# Shaping a minibinder against a cupin domain protein

The target is an (S)-ureidoglycine aminohydrolase cupin domain-containing protein from unclassified Elusimicrobiota.

Target sequence: MEIKVIKADKALVKELGMDSWPVWESPVTEFDWHYDDNETCLFLEGSVTVKNGASETAIEAGDIAVFPKGLACRWQVHKAVKKHYFFGPVAEKLAAR

Starting minibinder sequence: QLEQLLKNFYSSFKQAAPNFSPELVEALYEAVIYILKNAKSEEEVEEDFEELYEELKEYLGDDDEDEVAFFFNFFHNNKQLLKQVRKALQ

Co-folded model of the target and the binder:
């Protein structure tokens, strides 16, 4: 299972209404996580490394990240995170990339 | 409609407390749903959340103060979501 990361652009953010989604914040910390549903995120602040087995995915402010349902991983938050997020089906424009 | 909103709220709730035990998360979720369902006003919701915050700090102790603050910051940041859930529970 792969974590999809792309650079956000303002038109895409507006089209998907991402700035109206709920907000999650995290201090610098680490935790294990398992995704019971897809999660699409717009990272506003911070940086993380997400470890999935042998793979590592870096995500930072300005990124859109898609975490697939069933993913088991470990989050390492390097700088305090602020992100919008959405649980549910992945938007077609994001899934196609 | 109500089921999907509550499913998403529960997912958001678990994400706000990634370092709490599953048992604690469930107990807090039940308490939060009770508050949202039974409070007579938004002011009462805020008062009840403050009480829950103080109870959680006492239960977990000083070593978990940052995690407790992190958990309750979720509610501060997502008042619109809380209003939607409260309205749906009416």
């Amino acid at each position: 299972m792969e974590i999809k990361v792309i650079k956000a652009d303002k038109a895409l953010v507006k089209e998907l209404g991402m700035d109206s989604w709920p907000v999650w914040e995290s201090p610098v910390t680490e935790f294990d996580w398992h995704y019971d549903d897809n999660e699409t995120c717009l990272f506003l602040e911070g940086s993380v490394t997400v470890k999935n087995g042998a793979s590592e995915t870096a995500i930072e402010a300005g990124d859109i990240a898609v975490f697939p349902k069933g993913l088991a991983c470990r989050w390492q938050v390097h700088k305090a995170v602020k992100k919008h997020y959405f649980f549910g089906p992945v938007a077609e424009k994001l899934a196609a990339r | 409609q109500l089921e999907q909103l509550l499913k998403n709220f529960y997912s958001s709730f678990k994400q706000a407390a990634p370092n709490f035990s599953p048992e604690l998360v469930e107990a807090l979720y039940e308490a939060v749903i009770y508050i949202l369902k039974n409070a007579k006003s938004e002011e009462e919701v805020e008062e009840d959340f403050e009480e829950l915050y103080e109870e959680l700090k006492e239960y977990l102790g000083d070593d978990d103060e940052d995690e407790v603050a992190f958990f309750f910051n979720f509610f501060h940041n997502n008042k619109q979501l809380l209003k939607q859930v409260r309205k749906a529970l009416q």

All structures and outcomes described here are computed predictions, and none has been measured in an experiment.

## Helix 1 and the loop beyond it

The first variant makes the replacement S11L in binder helix 1, and predicted affinity is higher. Serine touches only target F87, whereas leucine reaches both F87 and D36, and binder Q15 also settles against F87. A larger nonpolar side chain probably covers this aromatic ring better than a small hydroxyl group can. This variant becomes the working design.

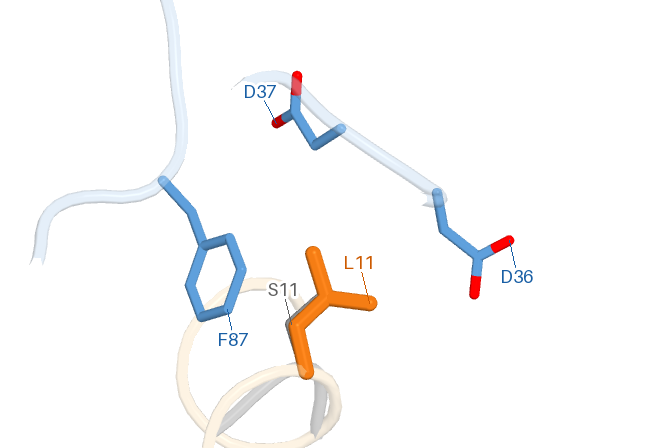
S11L beside target D36, D37 and F87, with the old side chain in gray, the new one in orange and target residues in blue. Throughout, dashed lines are the polar contacts of just the one model drawn; a bond that most other predictions lack is treated as absent in the text.

At the same position, L11I is expected to reduce affinity sharply. Isoleucine still meets target F87 but no longer reaches D36. Binder K7 also loses a salt bridge to target D37, and binder Q15 comes off F87. Isoleucine has the same atoms as leucine but branches nearer the backbone, so shape seems to matter here as well as hydrophobicity. L11 stays.

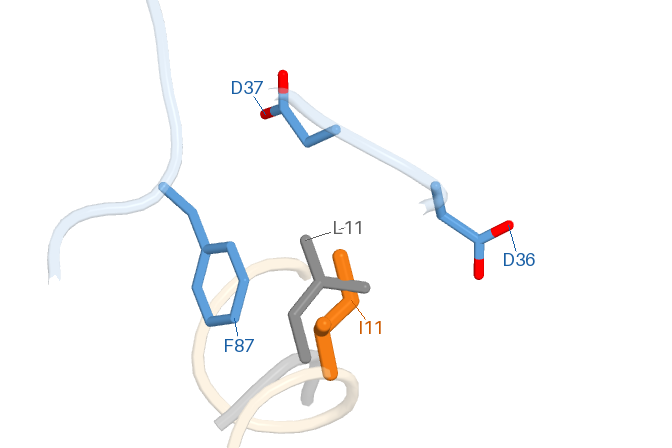
L11I with target D36, D37 and F87.

P18F, in the loop after helix 1, is expected to enhance affinity. Proline rests against target F31 and W33, and phenylalanine keeps both while extending to W24, S26 and T29. Nearby, binder Q15 gives up contact with target W33 and F87 and gains a hydrogen bond to K83, while binder N19 loses its bond to target T29. Fitting a broad ring among the target's aromatic side chains plausibly outweighs those losses. F18 joins the working design.

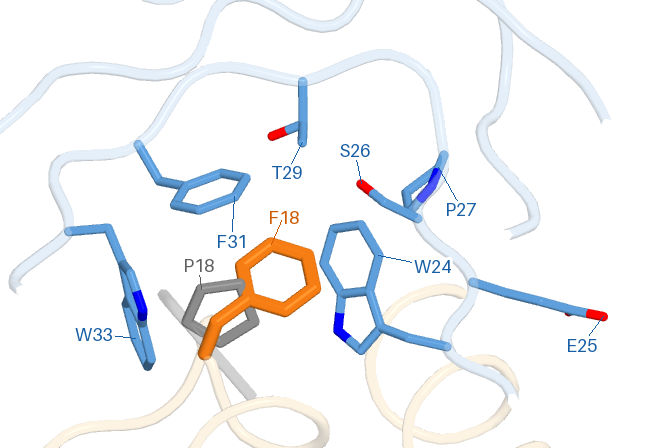
P18F among target W24, S26, T29, F31 and W33.

## Helix 4 along the target strand

With F70H in binder helix 4, predicted affinity is essentially unchanged. Phenylalanine lies across target E25, S26 and P27. Histidine touches only E25 but hydrogen-bonds to its backbone, while binder N77 loses its own bond to E25. The new polar contact may compensate for what is lost. The working design keeps F70.

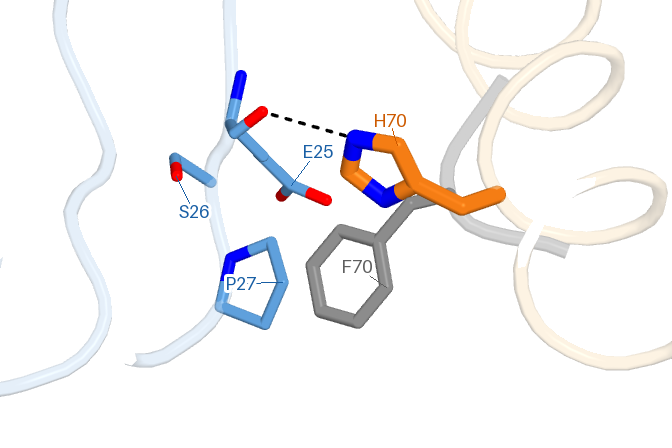
F70H next to target E25, S26 and P27.

One helical turn along, F74A gives much lower predicted affinity. Phenylalanine only grazes target V23 and Y85, and alanine still grazes V23, although binder N73 loses its hydrogen bond to target E25. These small changes do not account for so large an effect. The ring may fill space or support helix 4 in its binding position, and it is retained.

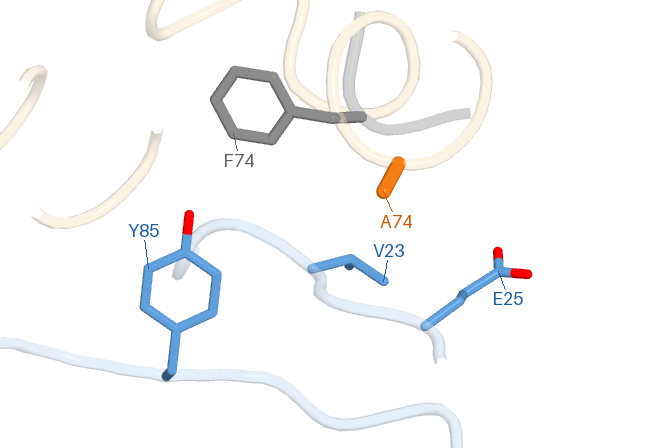
F74A near target V23, E25 and Y85.

F70V leaves predicted affinity about where it was. The short valine holds on to target P27 but cannot reach E25 or S26, and the bond from binder N73 to E25 disappears again. Because that loss is tolerated here, it is unlikely to explain the F74A result alone. F70 remains in place.

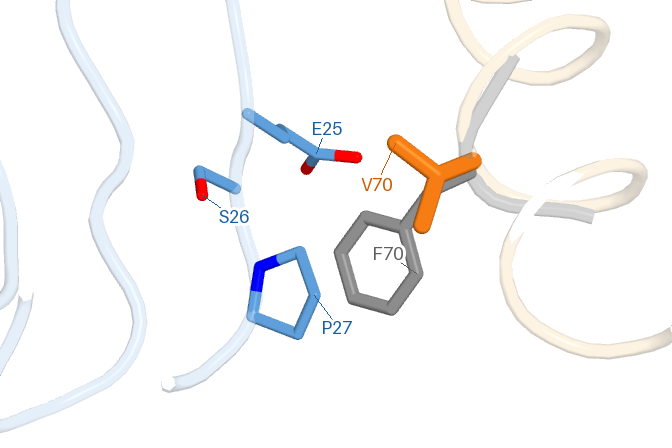
F70V alongside target E25, S26 and P27.

The next variant pairs F70N with N78V, in the loop after helix 4, and predicted affinity is lower. Neither new residue keeps a stable hold on the target. The contacts of F70 vanish, along with those of N78, which sat against target P22 and hydrogen-bonded to the V23 backbone. Around target E25, binder N73 and N77 lose their original bonds, while binder H76 forms one and N77 switches to the backbone. Valine has no amide to stand in for that of N78, but the cost cannot be assigned to either replacement alone. Both are dropped.

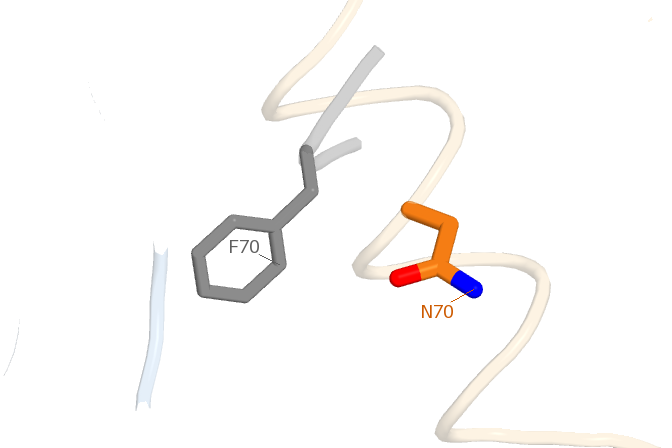
F70N, with the previous binder superimposed on the new pose and no target residue near enough to draw.

## The aromatic cluster and its neighboring helices

Back in the loop after helix 1, F18H is expected to reduce affinity. Histidine still meets target W24, F31 and W33, but it loses S26 and T29. Its smaller, more polar ring probably fills this largely nonpolar site less well and is harder to take out of water. The working design retains F18.

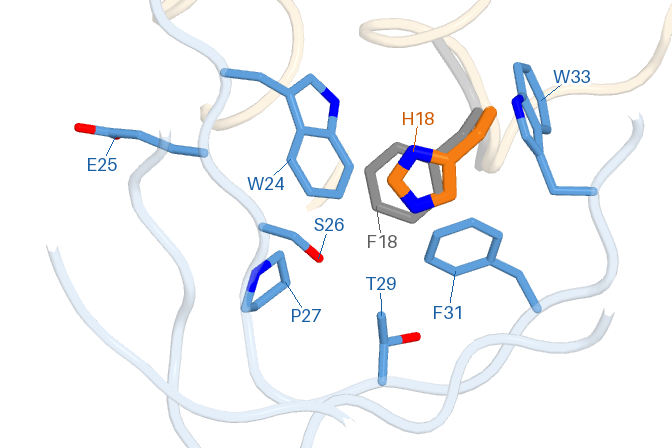
F18H with target W24, S26, T29, F31 and W33.

Combining F74E and N77Y in helix 4 makes predicted affinity far lower. Beforehand, F74 brushes target V23 and Y85, and N77 leans on V23 and hydrogen-bonds to E25. Afterward, the binder cannot be placed reliably on the target, so there are no new contacts to interpret. A negative charge near target E25 could be unfavorable, as could a bulky ring in place of a compact amide. Neither replacement is kept.

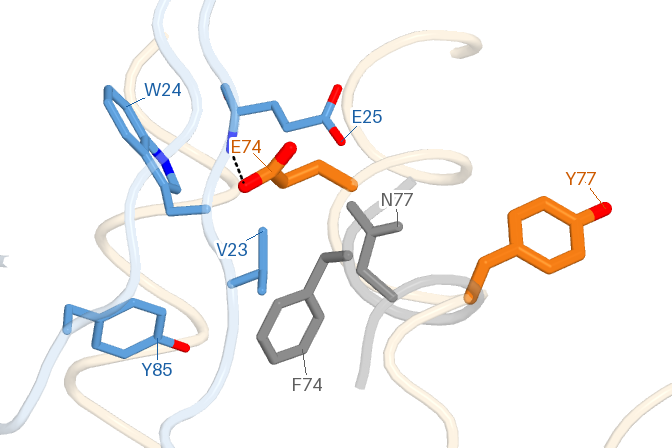
F74E and N77Y near target V23, W24, E25 and Y85.

When F74E is paired instead with N8F in helix 1, predicted affinity again falls steeply. The binder adopts a different pose. N8 only skimmed target F87, whereas F8 lies against W24, W33, Y85 and F87, and E74 makes no lasting contact. Extensive contact at one residue can therefore accompany a poorer interface overall. Every variant lacking F74 fares badly, which suggests that this ring matters, but the effect of N8F alone is unknown. The pair is discarded.

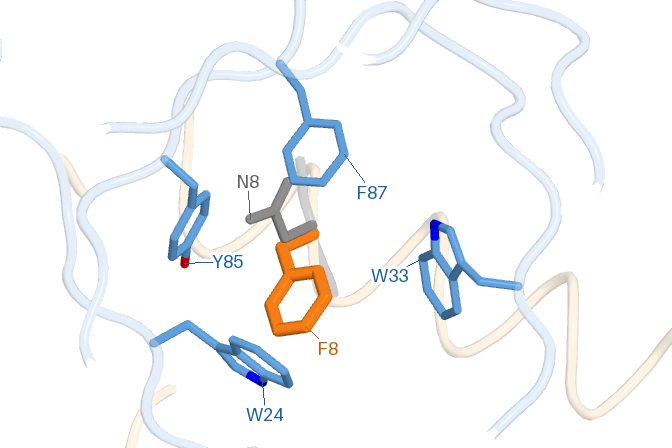
N8F with target W24, W33, Y85 and F87, the previous binder overlaid on the new pose.

## The interface rim, the loops and the supporting helices

V45S in helix 3 and D66E in helix 4 are together expected to enhance affinity. Position 45 has no consistent contact with the target as either valine or serine. D66 has none either, but E66 reaches target P27, and binder N73 now nestles against E25 as well as bonding to it. Glutamate's extra methylene may supply the reach to the proline ring, though an indirect contribution from S45 cannot be excluded. Both replacements enter the working design.

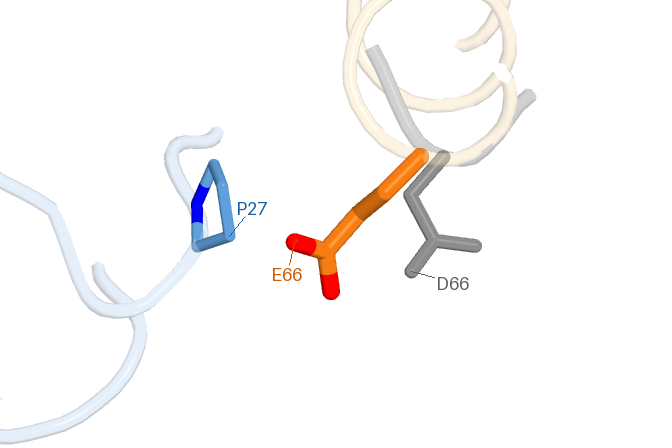
D66E beside target P27.

N78W, in the loop after helix 4, lowers predicted affinity greatly. Tryptophan hydrogen-bonds to target Y85 but abandons asparagine's contact with P22 and its bond to the V23 backbone. Along the helix, binder F74 gains contact with target W24 and E25, while binder E66 leaves P27 and binder N73 lets go of E25. The large indole appears to disturb how helix 4 sits, where a small amide suits the exposed strand backbone. N78 is kept.

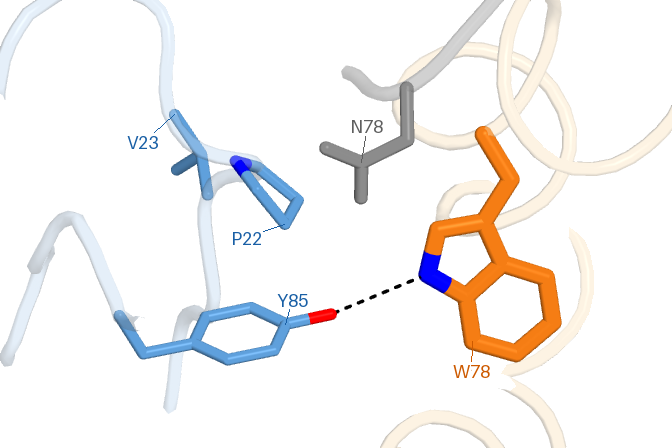
N78W near target P22, V23 and Y85.

Predicted affinity is also far lower with F18L. Like histidine, leucine keeps target W24, F31 and W33 and loses S26 and T29. In addition, binder Q15 loses its hydrogen bond to target E39, and binder N73 fits less closely against E25. Leucine's poor showing suggests that hydrophobicity is not enough and that this site favors a flat aromatic ring. F18 stays in the working design.

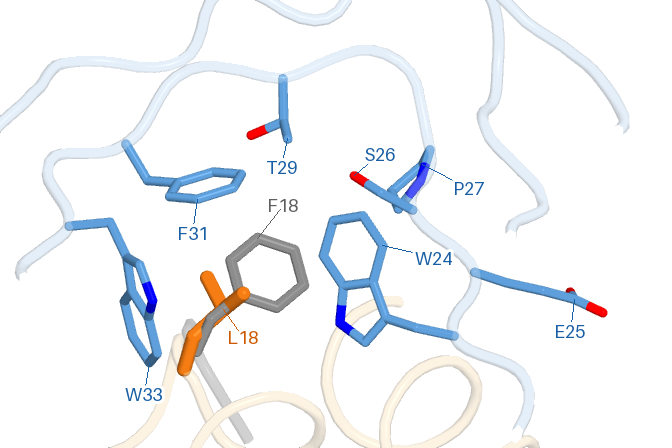
F18L among target W24, S26, T29, F31 and W33.

F71L and H76Q, both in helix 4, are jointly expected to reduce affinity. Neither position engages the target steadily before or after, and the only contact lost is the snug fit of binder N73 against target E25. The contacts explain little here. A change in the binder's internal packing is possible, with either replacement responsible, and neither is carried forward.

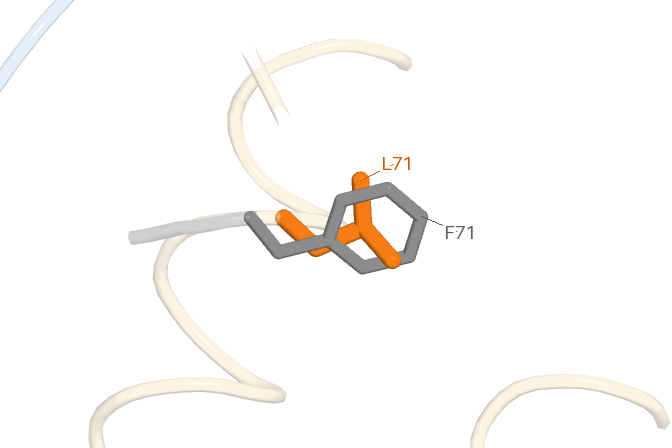
F71L, with no target residue close enough to be shown.

F70W makes no appreciable difference to predicted affinity. Tryptophan covers target E25, S26 and P27 just as phenylalanine does, while binder E66 loses P27 and binder N73 loses E25. The larger ring finds no new partners. Together with histidine and valine, it points to a position that accepts varied shapes. The working design continues with F70.

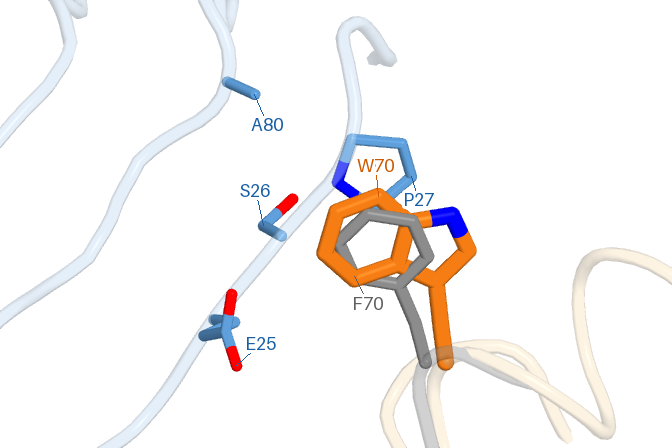
F70W with target E25, S26, P27 and A80.

With N8Q in helix 1, predicted affinity stays about level. Asparagine makes only glancing contact with target F87, whereas the longer glutamine rests on it and hydrogen-bonds to its backbone. Binder Q15 also regains contact with F87. The cost of ordering a flexible amide and removing its water may cancel these gains. N8 is retained.

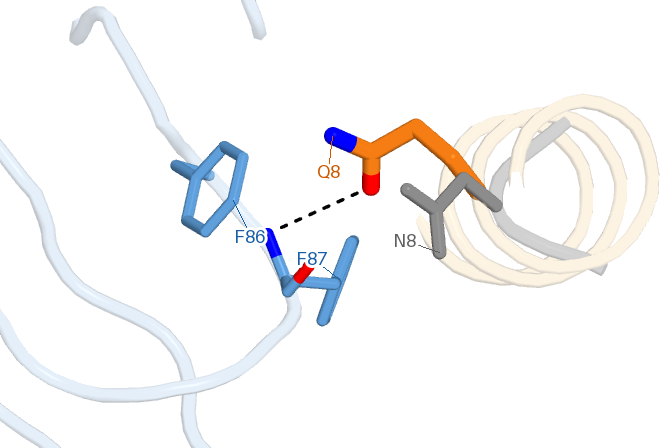
N8Q beside target F86 and F87.

## The interface as a whole

The best design carries S11L, P18F, V45S and D66E. Its predicted affinity is much higher than that of the starting binder, and its interface is modelled with confidence.

Final sequence: QLEQLLKNFYLSFKQAAFNFSPELVEALYEAVIYILKNAKSEEESEEDFEELYEELKEYLGDDDEEEVAFFFNFFHNNKQLLKQVRKALQ

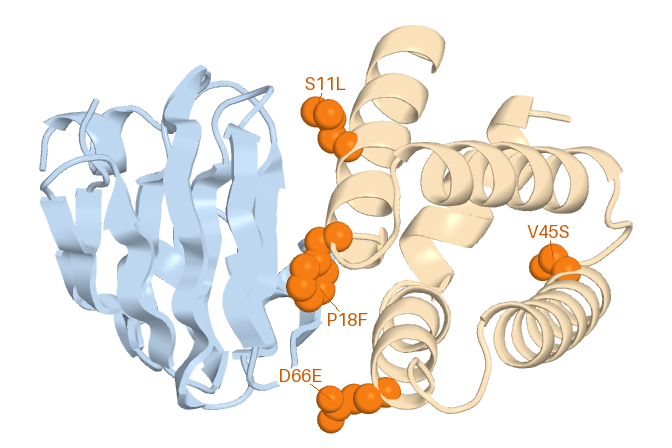
The final complex, with the target in pale blue, the binder in pale orange and side chains that differ from the start as orange spheres.

The predictions favor a phenylalanine at binder position 18, spanning target W24, F31 and W33 and reaching S26 and T29. They also favor leucine at position 11, against target F87. Around these sits a polar network that no variant replaces directly: binder S12 bonds to target Y85, binder K14 pairs with target D36, and binder Q15 bonds to target W24, E39 and K83.

Along the target segment from P22 to P27, the favored binder has compact amides, with N73 and N77 bonding to target E25 and N78 to the V23 backbone. It keeps the ring of F74 despite that residue's slight direct contact. E66, next to target P27, is favored in combination with S45, while position 70 accepts phenylalanine, histidine, valine or tryptophan about equally.

The predictions argue against isoleucine at binder position 11, smaller or nonaromatic side chains at 18, removal of the ring at 74, tryptophan at 78, and the paired replacements F70N with N78V and F71L with H76Q. Overall, they favor nonpolar side chains shaped to the target's aromatic surface, with small hydrogen-bonding residues left in place along its strand.